The target is a DUF4358 domain-containing protein from Paenibacillus.

Target sequence: MVSKKWVLIGFIMMIGLLSACSSNSAGQALTVAEIQNHMEQKVDFSGVQLRDEGELRKWYGIEPEILEGFVLYTATSNVKADELAILKVKDIRDIAGVMEQIEQRIQAQTVKFKDYRPEEYYLIEKHVLKSKGQFVFFAVSKEADGMEAAYDAAYSY

Starting minibinder sequence: DLRRLTEPEAIAALRDLRARVRADGMTPGAREEYEALKEVVRDQAHGRASDEAISLLFDIGEQ

The predicted pose of the binder on its target:
């Protein structure tokens, strides 16, 4: 009879700790859609088009199920290298793997454009790639600095 | 010898190759022709190859 009361108290404390972990996760309530919306107010997107989970798998080798959300834009013209990716991982431990996959994407795009489109090749070399918390931001654009500024502003509120 | 193609001839060859890849996939023979045309377009890029030739090349490579 005495041991059952201690077990219930221990169980309640474990549930409380799980709720605290959930509260820490809820402190990262910023969504990819919120960043996308903020950025669309500041940056012209007419030269790029939104891509889906198929292109995420095919071009980035990233499984959508590790992400809480993402946006992927690539150039409408296949002779342009403009690209924007904003990814939110479910688990921060996946950030390193996502960054590595994007480095492989950068290398593939470099090889594709290097000998054919020098302006696009140099634009790819000037890419922005960074992570903070659960987010990864990647941009290849003449407007990459403006995109980065919009990303930083949204992330900071 | 595909290396001696003019730019209009390379565009025509790329259009034909794209049609064959769309119909039959990237067969080993199509792959060989694609790799040869990549070099032709690369050499023409030093002479400012048109966006059309480059776009066709990239389109075929991504199918």
């Amino acid at each position: 009879m005495v041991s059952k009361k201690w077990v219930l108290i221990g169980f309640i404390m474990m549930i409380g700790l799980l709720s605290a972990c959930s509260s820490n996760s809820a402190g990262q309530a910023l969504t990819v859609a919120e960043i996308q919306n903020h950025m669309e107010q500041k940056v012209d997107f007419s030269g790029v088009q939104l891509r889906d989970e198929g292109e995420l798998r095919k071009w980035y080798g990233i499984e959508p199920e590790i992400l809480e959300g993402f946006v992927l834009y690539t150039a409408t013209s296949n002779v342009k290298a403009d690209e924007l990716a904003i990814l939110k991982v479910k688990d921060i431990r996946d950030i390193a793997g996502v960054m590595e996959q994007i480095e492989q994407r950068i290398q593939a795009q470099t090889v594709k454009f290097k000998d054919y489109r020098p302006e696009e090749y140099y634009l790819i070399e000037k890419h922005v790639l960074k992570s903070k918390g659960q987010f990864v931001f990647f941009a290849v654009s003449k407007e990459a600095d403006g995109m980065e500024a919009a990303y930083d502003a949204a992330y900071s509120y | 010898d595909l290396r001696r193609l003019t730019e209009p001839e390379a565009i025509a060859a790329l259009r034909d190759l794209r049609a064959r890849v769309r119909a039959d996939g990237m067969t080993p023979g199509a792959r060989e022709e694609y790799e040869a045309l990549k070099e032709v377009v690369r050499d023409q890029a030093h002479g400012r190859a048109s966006d059309e030739a480059i776009s066709l090349l990239f389109d075929i490579g991504e199918q």

All structures and binding outcomes here come from computation, and none has been measured.

## Position 3

What does R3Y do to the starting design? It is predicted to be tolerated, with no real shift in binding. The binder's Arg3 lies in a loop and makes no lasting contact with the target. Neither does tyrosine, which probably explains the indifference. The starting design remains the best design so far.

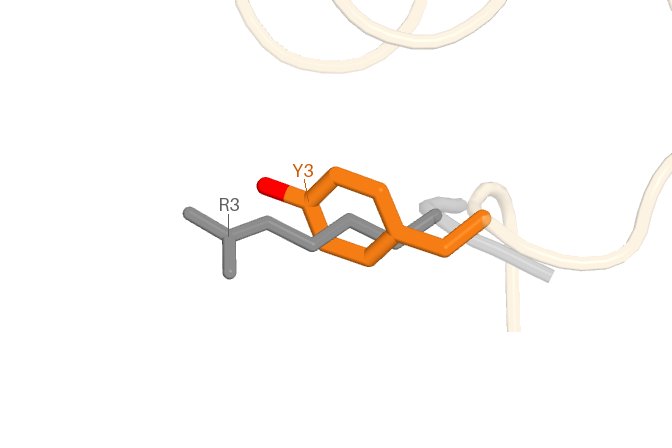
R3Y, with the old side chain gray and the new one orange; target residues, blue in these close-ups, are too distant to appear. Here and below, any dashes link polar atoms that lie close in one sampled model; a bond that most other predictions lack is treated as absent in the text.

## Position 58

How does F58L fare? It is predicted to weaken binding and is dropped. The binder's Phe58, in helix 4, rests against the target's Asn78, Val79, Lys112, Phe113 and Tyr116. With leucine, no reliable bound arrangement emerges. A broad aromatic ring may be needed to span this patch, which a smaller, branched side chain would cover poorly.

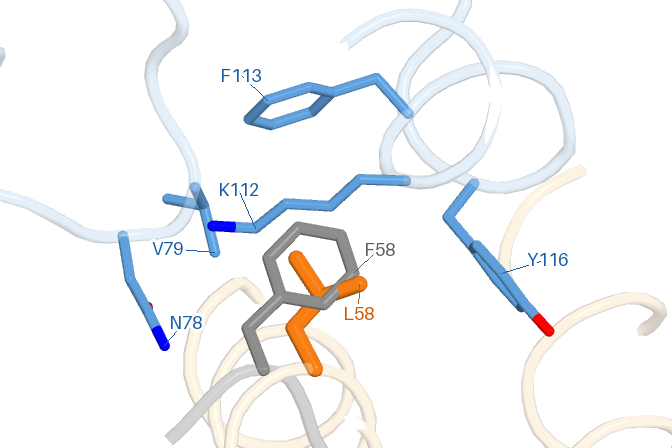
F58L with the target's Asn78, Val79, Lys112, Phe113 and Tyr116.

## Position 55

What follows from S55L? The result is a predicted loss, so serine stays. The binder's Ser55, in helix 4, hydrogen-bonds to the target's Asn78, partly through backbone atoms. Leucine is bulkier and has no hydroxyl, and either difference could matter, but the variant's placement is too uncertain to tell.

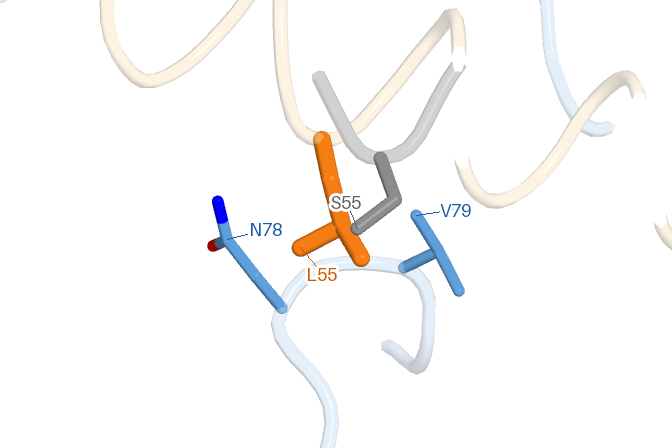
S55L with the target's Asn78 and Val79.

## Position 57

What is the effect of L57T? The predicted effect is negative, and the change is discarded. The binder's Leu57, also in helix 4, lies against the target's Tyr116, while the threonine variant cannot be placed with confidence. Being shorter, more polar and less suited to a helix, threonine plausibly gives that ring less support.

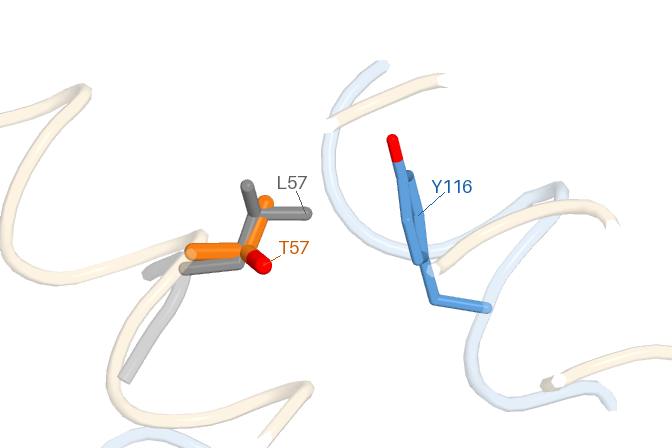
L57T with the target's Tyr116.

## Position 42

How does R42L compare with the starting design? It is predicted to bind about as well and is not adopted. The binder's Arg42, in helix 2, leans on the target's Asp115 and Tyr116 and forms a salt bridge with Asp115. Leucine keeps the packing but cannot form the bridge, and a backbone hydrogen bond between the binder's Lys38 and the target's Tyr116 also disappears. Here, packing seems to matter more than charge.

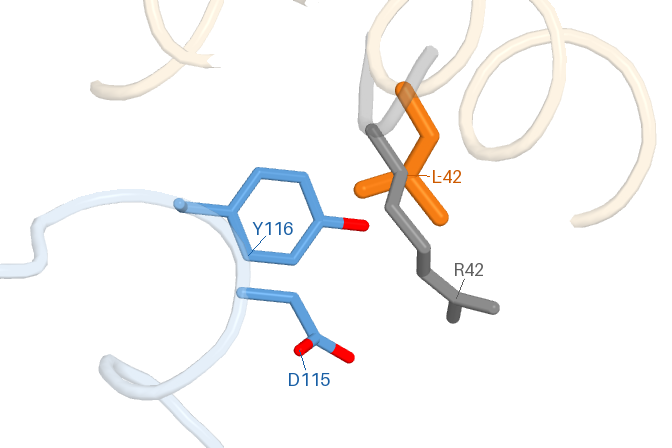
R42L with the target's Asp115 and Tyr116.

## Positions 39 and 49

What happens when E39A and A49E are combined? The pair brings a predicted gain and becomes the best design so far. Neither binder position, in helices 2 and 3 respectively, touches the target consistently before or after, and the binder's Arg42 even loses its salt bridge to the target's Asp115. The contacts do not explain the gain, and neither change can be credited alone.

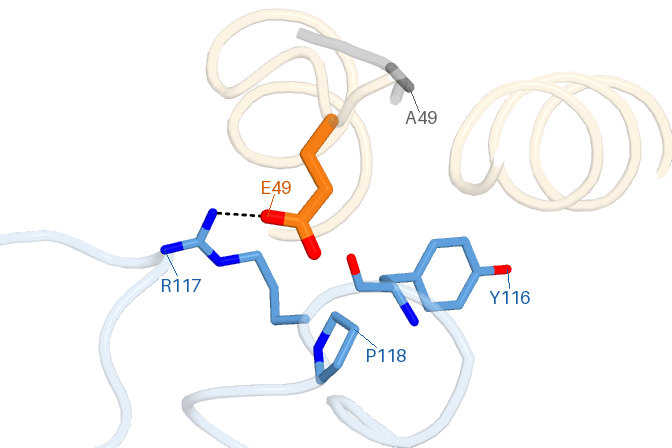
A49E with the target's Tyr116, Arg117 and Pro118.

## Positions 42 and 59

On this new background, what do R42L and D59S do together? They are predicted to be severely damaging and are rejected. Beforehand, the binder's Arg42 contacts the target's Asp115 and Tyr116, and its Asp59, in helix 4, only grazes the target's Asn78. Afterward there is no dependable model of the complex. The earlier tolerance of R42L casts suspicion on D59S, but the combination or the new background could also be responsible.

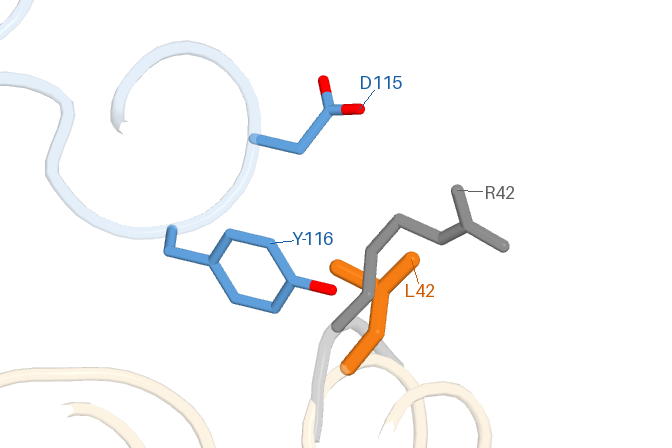
R42L with the target's Asp115 and Tyr116.

## Position 54

Where does I54M leave binding? The variant is predicted to bind much more weakly, so isoleucine stays. The binder's Ile54, in helix 4, nestles against the target's Val79, Tyr116 and Arg117. Methionine still reaches Tyr116 and Arg117 but loses Val79, and the backbone hydrogen bond from the binder's Lys38 to Tyr116 goes too. A flexible, unbranched chain may fill this space less snugly.

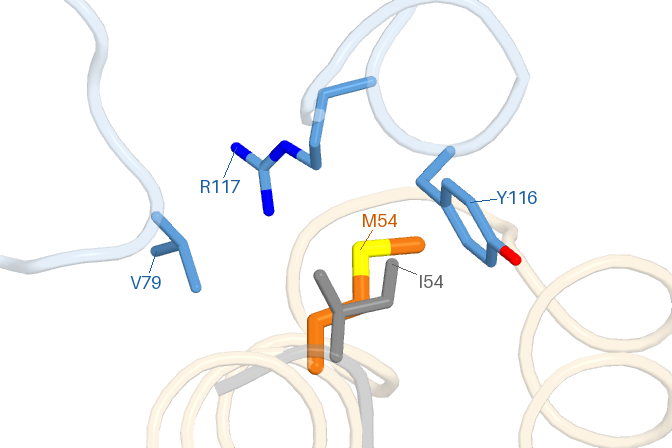
I54M with the target's Val79, Tyr116 and Arg117.

## Position 35

What comes of E35R? Its predicted effect is neutral, and it is not kept. This binder position in helix 2 has no persistent contact with the target as either glutamate or arginine, which is probably why reversing its charge matters so little.

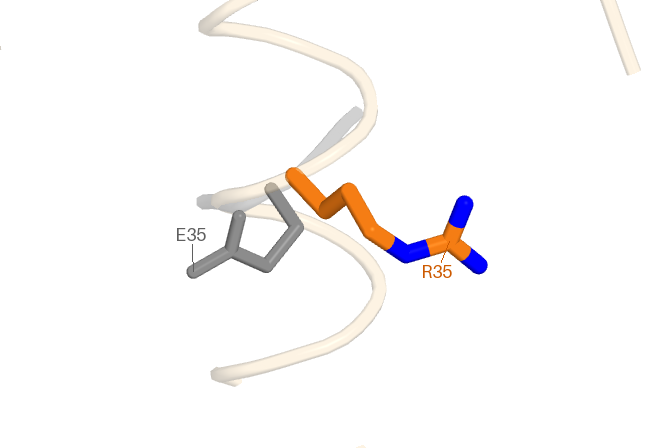
E35R, with no target residue near enough to be drawn.

## Position 54 again

How does I54L fare? It is predicted to be tolerated, though without an advantage that would displace isoleucine. Leucine preserves the packing against the target's Val79, Tyr116 and Arg117. Set beside methionine, this suggests that the site wants a branched hydrophobic side chain that reaches Val79, wherever the branch falls.

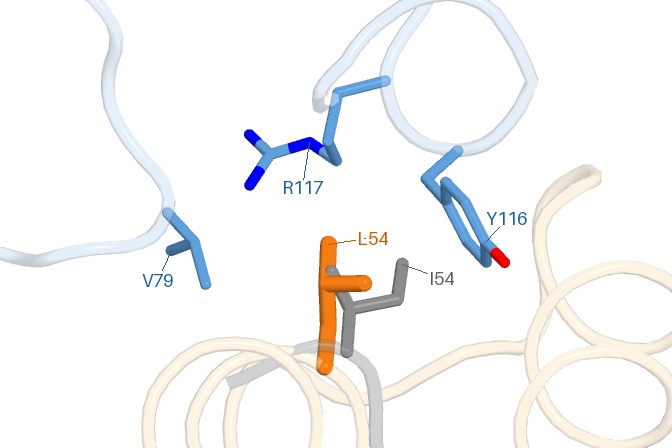
I54L with the target's Val79, Tyr116 and Arg117.

## Positions 8 and 54

What if P8E accompanies I54L? Predicted binding is essentially unchanged, and neither change is carried forward. Binder position 8, in helix 1, does not engage the target with either residue, and Leu54 again meets the target's Val79, Tyr116 and Arg117. A backbone hydrogen bond appears between the binder's Glu62 and the target's Lys58, without evident benefit.

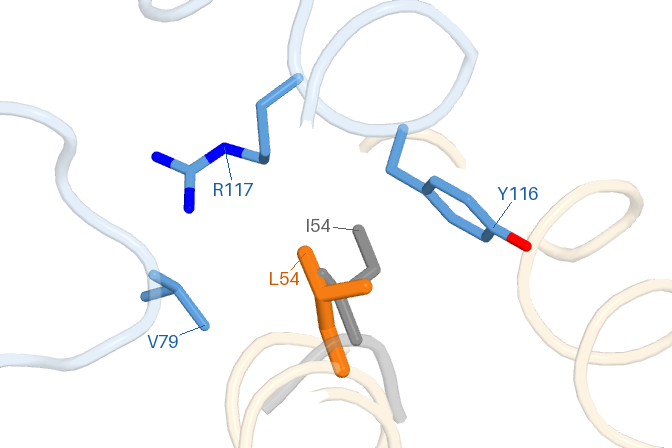
I54L with the target's Val79, Tyr116 and Arg117.

## Position 58 again

What does F58L do now that E39A and A49E are present? It produces a large predicted loss and is dropped. Phenylalanine still covers the target's Asn78, Val79, Lys112, Phe113 and Tyr116, and leucine again leaves the binder's placement unresolved. The preference for the ring thus appears to hold in both backgrounds.

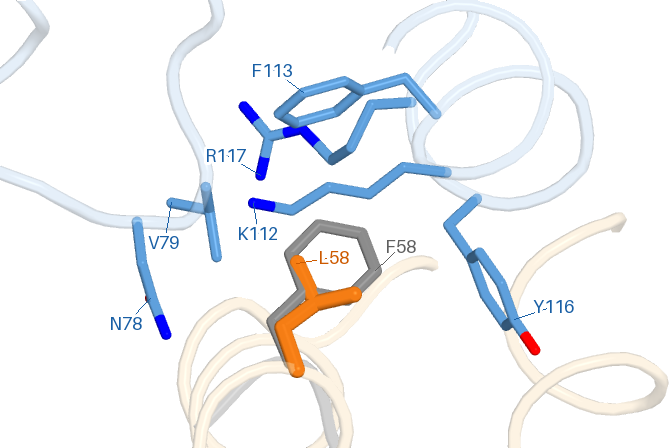
F58L with the target's Asn78, Val79, Lys112, Phe113, Tyr116 and Arg117.

## Methionine at position 58

How does F58M compare with the best design so far? It is predicted to weaken binding greatly and is set aside. The contacts of the binder's Phe58 give way to an uncertain complex. Methionine is long and hydrophobic, so those traits seem insufficient without a flat, rigid face to lay near the target's Phe113 and Tyr116.

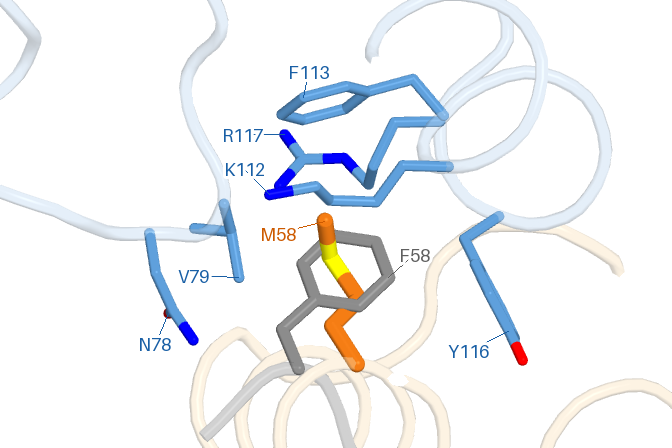
F58M with the target's Asn78, Val79, Lys112, Phe113, Tyr116 and Arg117.

## Positions 49 and 58

What results from E49Q with F58R? The predicted effect is strongly negative, and both are discarded. The binder's Glu49 has no stable target contact to lose, whereas Phe58 has many, and the variant yields no trustworthy bound structure. Arginine would bring a positive charge to a largely nonpolar patch beside the target's Lys112. That makes F58R the likelier cause, although the changes are not separated.

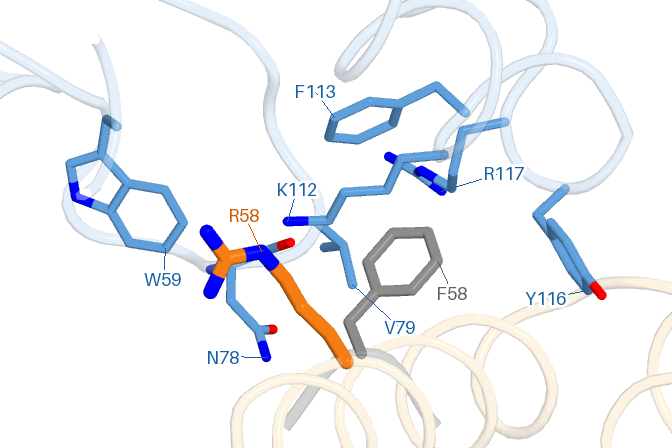
F58R, with the variant laid onto the earlier design's pose, beside the target's Trp59, Asn78, Val79, Lys112, Phe113, Tyr116 and Arg117.

## Position 38

What does K38H do? It is predicted to be highly damaging, so lysine stays. The binder's Lys38, in helix 2, has a backbone hydrogen bond with the target's Tyr116. Histidine hydrogen-bonds to that tyrosine and packs against it, but the binder's Val41 loses its own contact with Tyr116. The new ring may disturb the fit around the tyrosine, costing more than it adds.

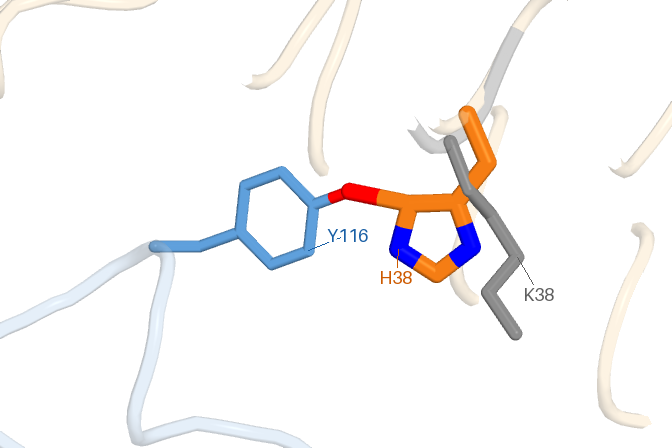
K38H with the target's Tyr116.

## Position 62

How does E62M turn out? The variant is predicted to bind more weakly and is not retained. The binder's Glu62, in helix 4, lies against the target's Trp59 and forms a salt bridge with its Lys112. Uncharged methionine merely brushes Lys112, suggesting that the charge pairing, perhaps with help from the tryptophan contact, is useful.

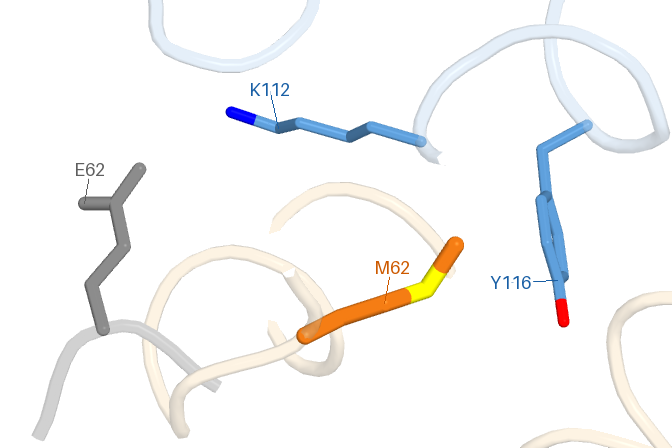
E62M, with the old binder laid onto the new pose, beside the target's Lys112 and Tyr116.

## Position 55 again

What is the outcome of S55D? It gives a predicted loss, and serine remains. Aspartate keeps the same kinds of hydrogen bond to the target's Asn78, so the contacts do not account for the result. Since leucine is also unfavorable, the site may prefer a small side chain, and a charge may be costly to shield from water there.

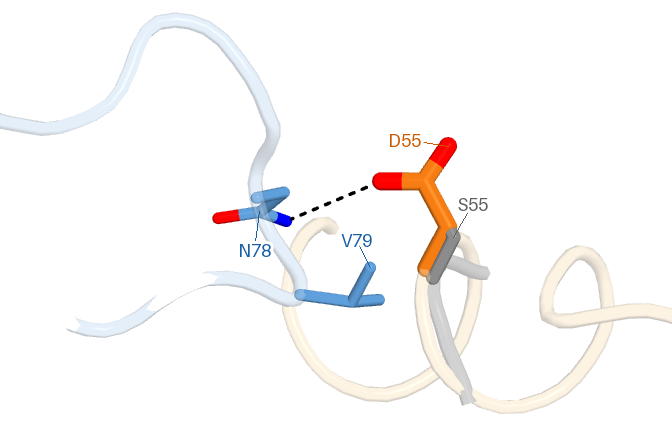
S55D with the target's Asn78 and Val79.

## Position 47

What does G47L do? It is predicted to strengthen binding and joins E39A and A49E in the best design so far. Neither glycine nor leucine at this binder position in helix 3 holds a contact with the target. The neighboring Arg48, however, now packs against the target's Tyr116 and makes a backbone hydrogen bond with its Arg117. Replacing a flexible glycine may steady the helix and bring Arg48 into place.

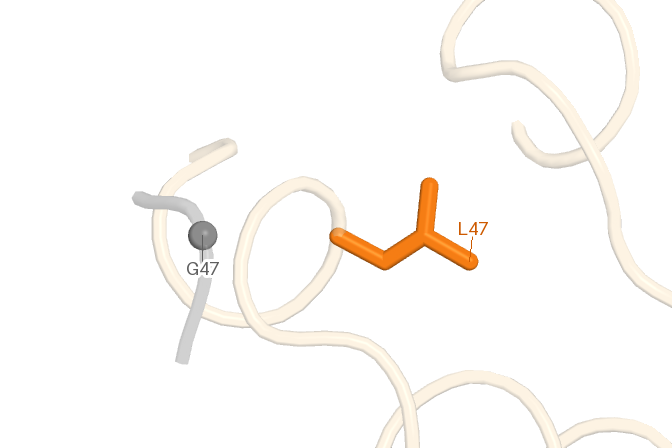
G47L, with the old binder laid onto the new pose and no target residue near enough to be drawn.

## Positions 51 and 55

How do D51Q and S55F fare together? They are predicted to be damaging and are not kept. The binder's Asp51, in helix 4, contacts the target's Val79 and forms a salt bridge with its Arg117, whereas glutamine loses the bridge and scarcely reaches Val79. Phe55 keeps the backbone hydrogen bond to the target's Asn78 but trades serine's other hydrogen bonding for packing. Elsewhere, the binder's Phe58 gains contact with Arg117, while its Arg48 loses the backbone bond to that residue. Either change could underlie the loss.

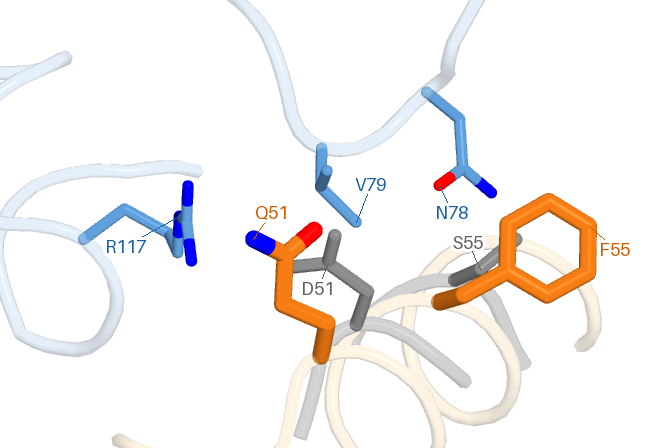
S55F and D51Q with the target's Asn78, Val79 and Arg117.

## What the target wants

The best design overall carries E39A, G47L and A49E. It is predicted to bind far more tightly than the starting design, with a confidently modelled interface.

Final sequence: DLRRLTEPEAIAALRDLRARVRADGMTPGAREEYEALKAVVRDQAHLRESDEAISLLFDIGEQ

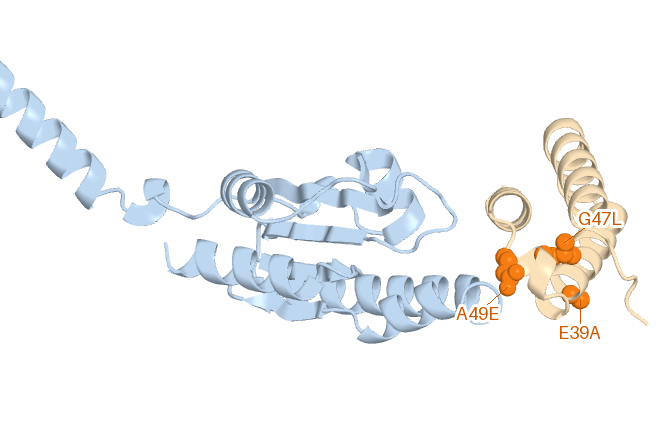
The whole final complex, with the target pale blue, the binder pale orange and the side chains that differ from the start as orange spheres.

The predictions favor a binder that surrounds the target's loop residue Tyr116, here with Lys38, Val41, Arg42, Arg48, Ile54, Leu57 and Phe58. They favor phenylalanine at binder position 58, reaching across to the target's Asn78, Val79, Lys112 and Phe113, along with isoleucine or leucine at 54 and leucine at 57. Around this core, they favor a small serine at 55 facing the target's Asn78 and glutamate at 62 facing its Lys112. The target's Arg117 takes backbone hydrogen bonds from the binder's Arg48 and Ser50 and a salt bridge from Asp51, though the value of that bridge is not isolated.

The predictions argue against leucine or methionine at binder position 58, methionine at 54 or 62, threonine at 57, histidine at 38 and larger residues at 55. The salt bridge from the binder's Arg42 appears dispensable. None of the retained changes holds a direct contact with the target, so the predicted gains come from keeping the core intact and adjusting nearby positions, as with leucine in place of glycine at 47.